Client: My target is a DUF4351 domain-containing protein from Cyanobacteriota: MSDFQLPEFLTFEEVAEVDKALLTAQDKFLARVALYSLRVLKQIAEVENLPVGAVTDQQIAEWIAEDATLRQVIGSDASFQNFFTQIVLSSLKQLQQISHDTGVMLDSLTIPQVVGWFEQDAKRRLEQGCL

The starting binder is a nanobody: ELQLVESGGGLVQAGGSLTVSCAASGRTSGIIGMGWSRQAPGKERELVAGIQSSGSTFYADTVKGRFTISRDNAKNTLYLQMNSLKPEDTAMYYCAAFVLDDSGRLLQYWGQGTQVTVSG

Predicted structure:
């Protein structure tokens, strides 16, 4: 048996962009959650034939609960799945900030734009905190 | 490895208050979030409150307005202040941590729990 797949909740493109970013492990995780959240929003909007802004927290929670790939990463404990869901819902506010700062509509944000924002945000925090 | 030890549980009258604590020790790097879950006998564990490393908090609807989660980063200690306690809050309260390891995997750590019993 040869199985080279690692447990991962992101696509190859998402992983590749985050891995090459000059970010701490914590900021890389935040970027990963933001990319997952963005893809989930777009997928739900497409399936339900809705604008991205009309996607509800309940729809996101139900999508995450049914995500088998994610379950392989975080396990089947309902409390931890809900914990991850809350992190995703919190990340939606981050995506709105990214959309605002870049001037790119949420449904048009790209993987490099999201990761690039995290890199610039990390630079700003470092410059402000070193004094 | 990361270790989580809860304390502060006990018996309290309905309407009363109690604070539970969770001391984190060992390998504390890579923690991206911490939280409190509870489990009553015969029921599944449910998330009560969480706090991300960013400081963002979230609460279950059943406890919102009554419970407050906080973290003292200097002491690596997580707190849950519980006010206006109800008999329905009776459960074993578990501290949990969500950790990113060196290989990029998300790991879950649990304490052994502290019992909270609300009577009356």
């Amino acid at each position: 048996m040869s199985d080279f797949q690692l447990p991962e909740f992101l696509t190859f493109e998402e992983v590749a962009e985050v891995d090459k970013a000059l970010l701490t492990a914590q900021d890389k995780f935040l970027a990963r959650v933001a990319l997952y959240s963005l893809r989930v929003l777009k997928q739900i909007a497409e399936v339900e034939n809705l604008p991205v802004g009309a996607v509800t927290d309940q729809q996101i929670a139900e999508w995450i609960a049914e995500d088998a790939t994610l379950r392989q990463v975080i396990g089947s404990d309902a409390s931890f799945q809900n914990f991850f869901t809350q992190i995703v819902l919190s990340s939606l506010k981050q995506l709105q900030q990214i959309s605002h700062d870049t001037g790119v509509m949420l449904d048009s944000l790209t993987i490099p734009q999201v990761v690039g924002w995290f890199e610039q945000d990390a630079k700003r925090r470092l410059e402000q905190g070193c004094l | 490895e990361l270790q989580l030890v809860e304390s502060g549980g006990g018996l309290v009258q309905a309407g009363g208050s109690l604070t539970v604590s969770c001391a984190a020790s060992g390998r504390t790097s890579g923690i991206i979030g911490m939280g409190w879950s509870r489990q009553a006998p015969g029921k599944e564990r449910e998330l009560v409150a969480g706090i991300q490393s960013s400081g963002s908090t979230f609460y279950a609807d059943t406890v919102k307005g009554r419970f407050t989660i906080s973290r003292d980063n200097a002491k690596n200690t997580l707190y849950l202040q519980m006010n206006s306690l109800k008999p329905e809050d009776t459960a074993m309260y578990y501290c949990a941590a969500f950790v990113l390891d060196d290989s990029g995997r998300l790991l879950q750590y649990w304490g052994q729990g502290t019992q909270v019993t609300v009577s009356g």

Where do they meet?

Consultant: On a largely helical, hydrophobic patch. Numbering sequentially along each chain, binder F98 in CDR3 sits against target I74, F80, F83 and F84, while binder I32, L100 and L106 gather around target F29. Target Q26, S79 and S90 offer hydrogen bonds. All structures and binding outcomes here are predicted, not measured.

Client: Does the F58D variant improve binding?

Consultant: No, predicted binding is neither better nor worse. This CDR2 position trades ring contacts with target F83 and Q86 for a hydrogen bond to N82, which may compensate. The starting design remains the baseline.

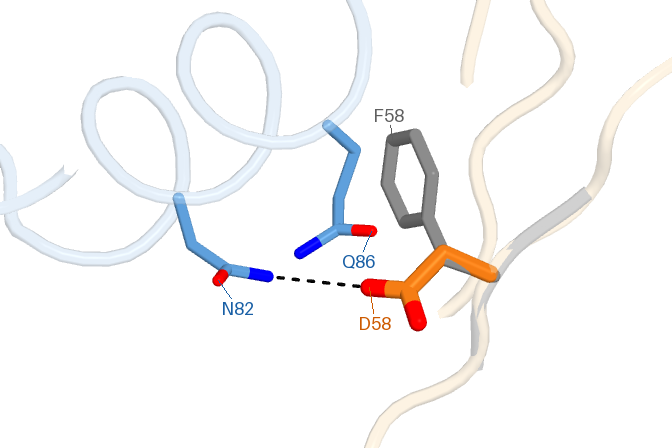
F58D near target N82 and Q86, with the old side chain gray, the new one orange and target residues blue. These views use one predicted model apiece and draw its polar contacts as dashes; the text follows the consensus of the predictions, so the two can differ.

Client: Does Q108L reduce binding?

Consultant: No, modelled binding holds. Either side chain at this CDR3 position rests against target F80, so extra hydrophobicity seems to add little. The baseline stays.

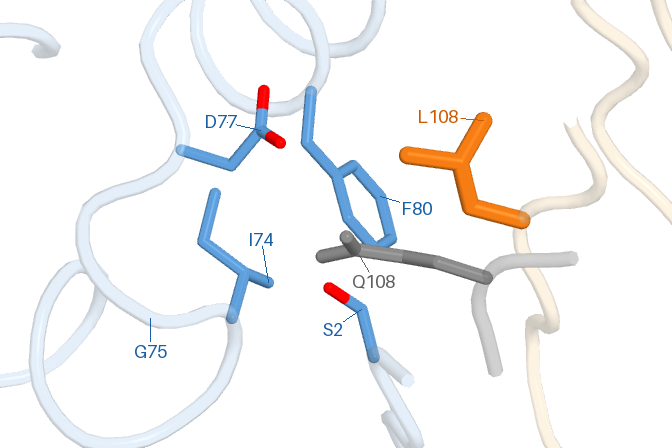
Q108L with target I74, D77 and F80.

Client: Suppose someone swaps in F58L. Is that an upgrade?

Consultant: No, a predicted downgrade, so it is dropped. The variant cannot be placed reliably. Perhaps leucine supplies neither the ring's broad contact with target F83 and Q86 nor aspartate's hydrogen bond.

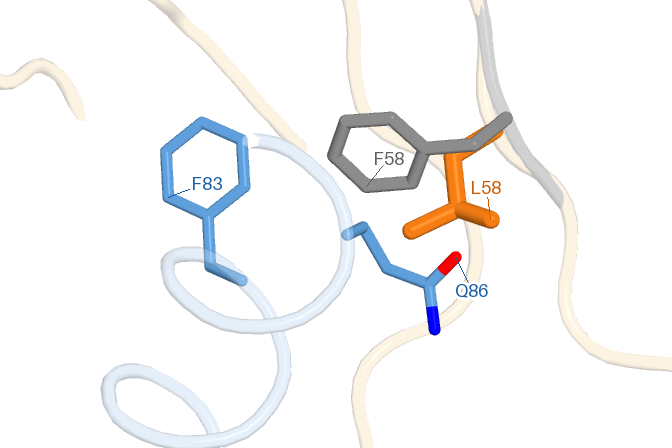
F58L overlaid on the baseline pose, beside target F83 and Q86.

Client: Is G33M an improvement?

Consultant: No, predicted binding is about level. In CDR1, glycine only grazes target F83, whereas methionine reaches F83 and I87. But the pose shifts and binder Q52 loses target I87, possibly cancelling the gain. The baseline stands.

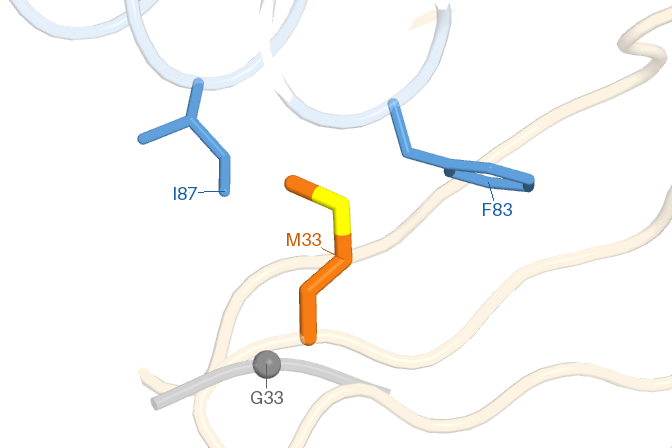
G33M beside target F83 and I87.

Client: Do L107V and Q108L together reduce binding?

Consultant: No, it is expected to hold. Binder position 107, previously without a stable partner, meets target M1 and D3. Binder L108 keeps target F80 and adds a backbone hydrogen bond to S2. Chain ends are often flexible, so these additions may be worth little. Neither is kept.

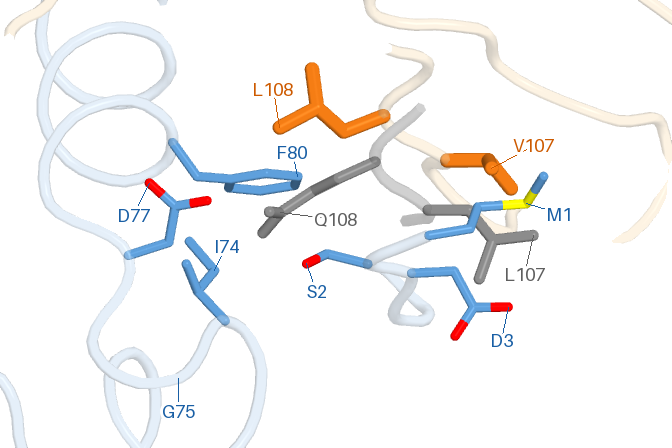
L107V and Q108L with target M1, S2, D3 and F80.

Client: Would I32L with S53P be an upgrade?

Consultant: No, more of a wash in the predictions. Binder L32 covers target F29 as isoleucine does, while proline in CDR2 exchanges serine's hydrogen bond to target Q26 for packing against it. The partners stay the same, as does the baseline.

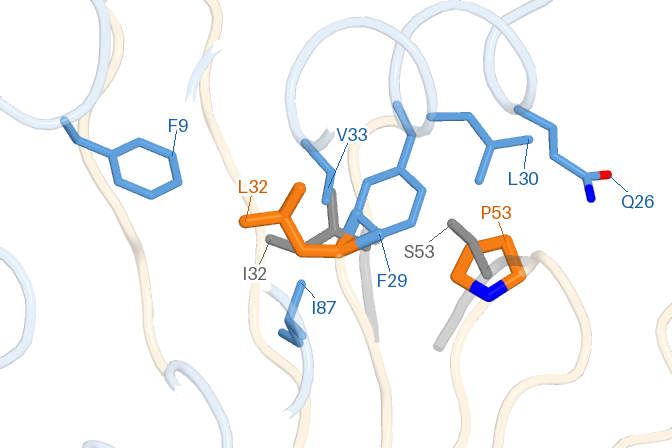
I32L and S53P with target Q26, F29, L30 and V33.

Client: Does M34I with G35E improve binding?

Consultant: No, computed binding is much the same. In CDR1, E35 gains a hydrogen bond to target S79 and contact with F80, while binder position 34 loses its faint touch on target F83. Binder L47 and L100 also release target F83 and F29, respectively, perhaps offsetting the gains. Neither replacement carries forward.

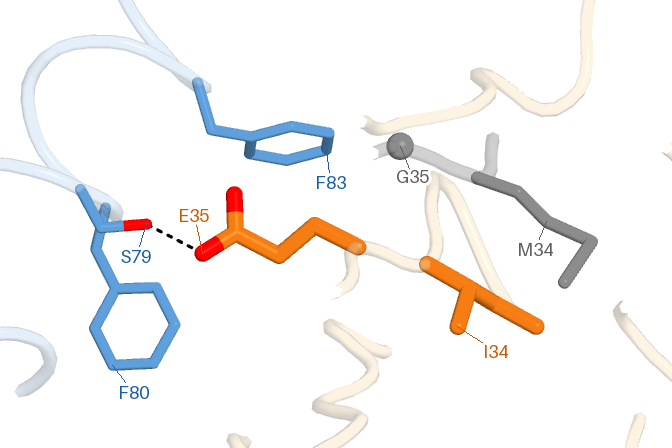
M34I and G35E with target S79, F80 and F83.

Client: Does L100K reduce binding?

Consultant: No, predicted binding holds. Lysine's long carbon stem preserves this CDR3 position's contacts with target A25 and F29, and it adds a hydrogen bond to Q26. However, binder R105 now lies near target R32, and their positive charges may repel. The baseline is unchanged.

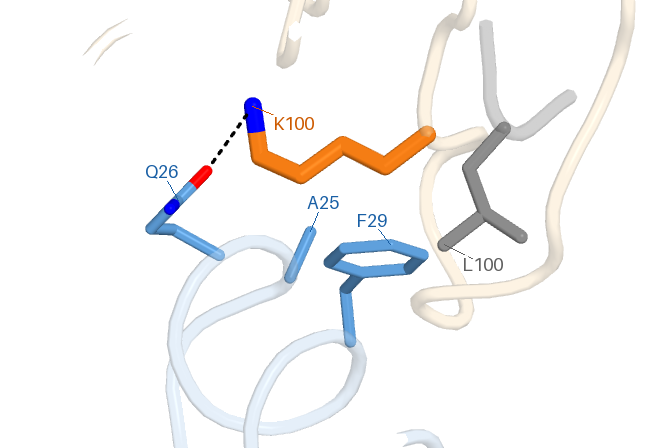
L100K with target A25, Q26 and F29.

Client: Suppose S53D and F98R go in together. An upgrade?

Consultant: No, a large predicted downgrade, with no dependable pose, and both are discarded. Putting a charge where binder F98 fills a hydrophobic cluster is a likely cause, but S53D could also disturb the hydrogen bond to target Q26. Their effects cannot be separated.

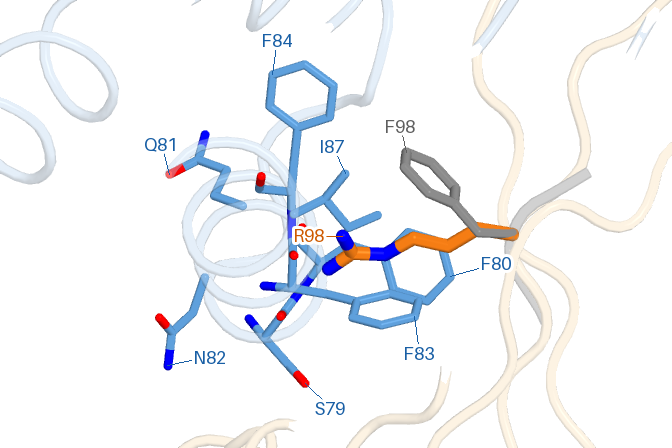
F98R overlaid on the baseline pose, near target F80, F83, F84 and I87.

Client: Does L100I represent an improvement?

Consultant: Yes, a predicted improvement, and it becomes the baseline. Isoleucine retains target A25 and F29 and adds Q26. Branching closer to the backbone may fit this helical surface better.

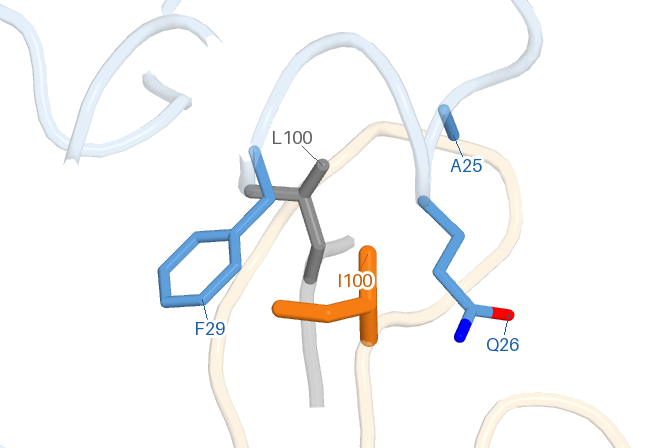
L100I with target A25, Q26 and F29.

Client: Does G33A reduce binding?

Consultant: No, it increases predicted binding and joins the baseline. Alanine's methyl turns a glancing contact with target F83 into proper packing. Since methionine shifts the pose without benefit, a small filler seems to suit this space.

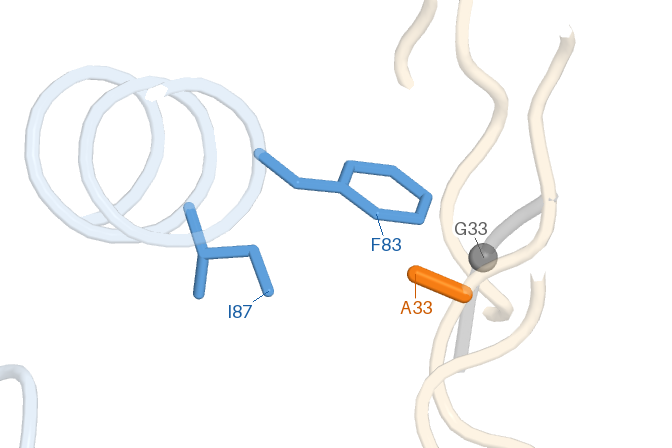
G33A beside target F83 and I87.

Client: Would going back with I100L now be an upgrade?

Consultant: No, a steep predicted downgrade, so I100 stays. Here isoleucine touches target A25 and F29, and leucine only F29. That again suggests shape matters, though the contacts hardly explain so large a drop.

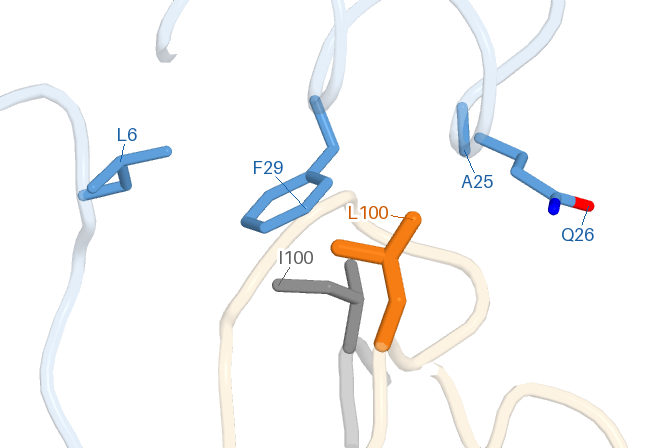
I100L with target L6, A25, Q26 and F29.

Client: Is S53T with G104N an improvement?

Consultant: Yes, modelled binding improves, and both enter the baseline. Binder S53 has no consistent partner by this stage, whereas threonine nestles against target Q26 and L30, with a backbone hydrogen bond to Q26. In CDR3, G104 merely brushes target A25, but asparagine hydrogen-bonds to the backbone of target F9 and L10 and lies against both and V15. Loops often leave backbone groups free for such pairing. Binder R45 also gains a salt bridge to target D77. Neither replacement can be credited alone.

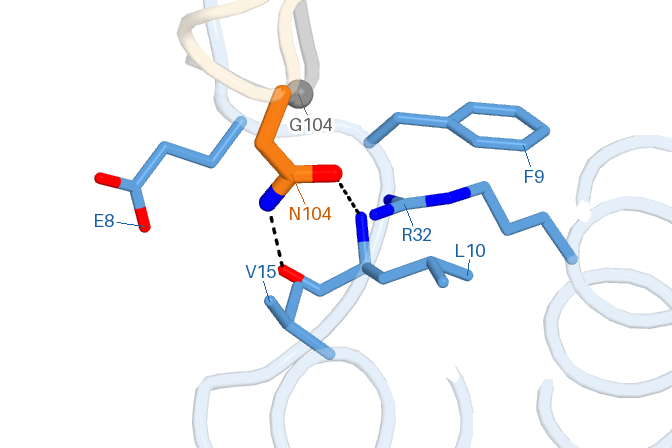
G104N with target E8, F9, L10 and V15.

Client: Does S54D reduce binding?

Consultant: Yes, it reduces predicted binding, so serine stays. This CDR2 serine leans on target L30, while aspartate finds no lasting contact, and binder T53 loses L30 too. A carboxylate probably prefers water to that hydrophobic surface.

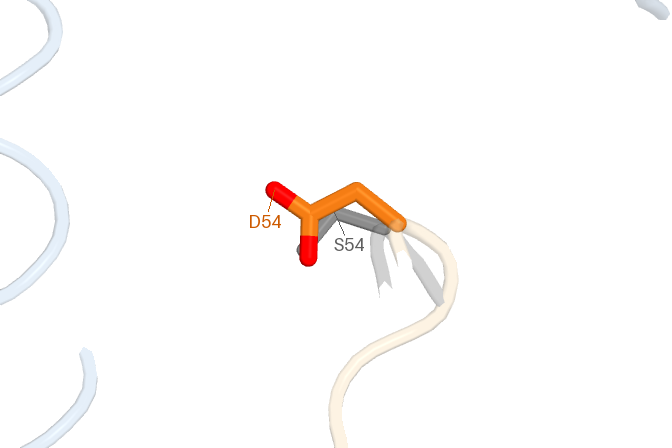
S54D, with no target residue close enough to be drawn.

Client: Suppose someone swaps in L106P and Q108Y. An upgrade?

Consultant: No, a large predicted downgrade, and neither is kept. Proline retains target F9 and V73 but loses F84. Tyrosine retains target I74 and F80 but hydrogen-bonds to D77 instead of V73's backbone. Binder F98 loses target I74 and F83, and binder I100 loses target F29, suggesting that one or both replacements unsettle CDR3.

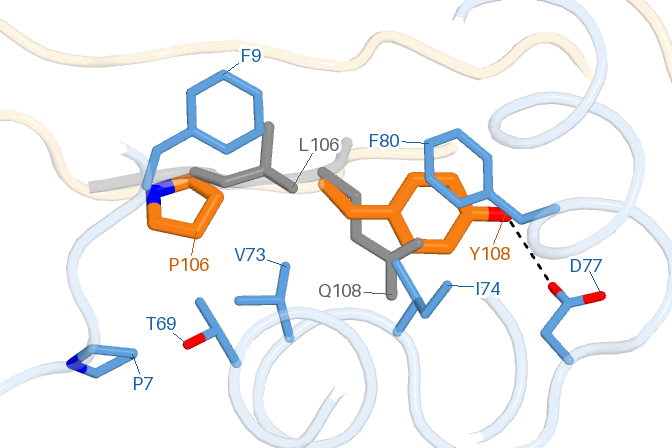
L106P and Q108Y with target F9, V73, I74, D77 and F80.

Client: Which design comes out best?

Consultant: The one carrying G33A, S53T, L100I and G104N, predicted to bind far better than the start: ELQLVESGGGLVQAGGSLTVSCAASGRTSGIIAMGWSRQAPGKERELVAGIQTSGSTFYADTVKGRFTISRDNAKNTLYLQMNSLKPEDTAMYYCAAFVIDDSNRLLQYWGQGTQVTVSG

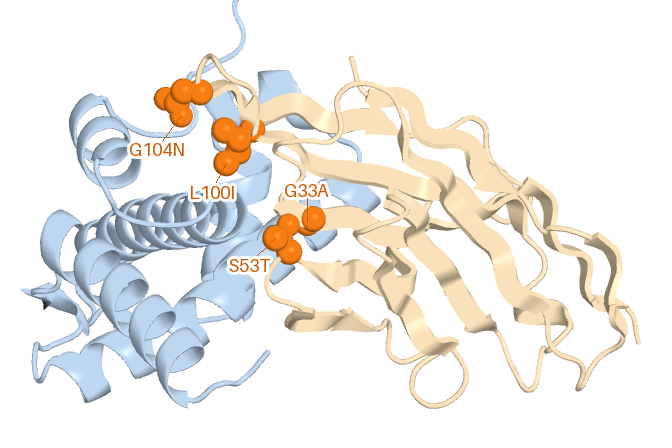
The final complex, with the target pale blue, the binder pale orange and changed side chains as orange spheres.

Client: What does this target want from a binder?

Consultant: The predictions favor a closely fitted hydrophobic core: aromatic F98 against target F80, F83 and F84, L106 against target F9, V73 and F84, branched I100 on target F29, and small A33 on target F83. Around it, they favor uncharged hydrogen-bonding residues, with T53 and N104 as a pair engaging target Q26 and the F9–L10 backbone. In the binder, they disfavor leucine at 58 or 100, aspartate at 54, and the combinations S53D with F98R and L106P with Q108Y. Extra contacts seem to help little when they displace existing ones.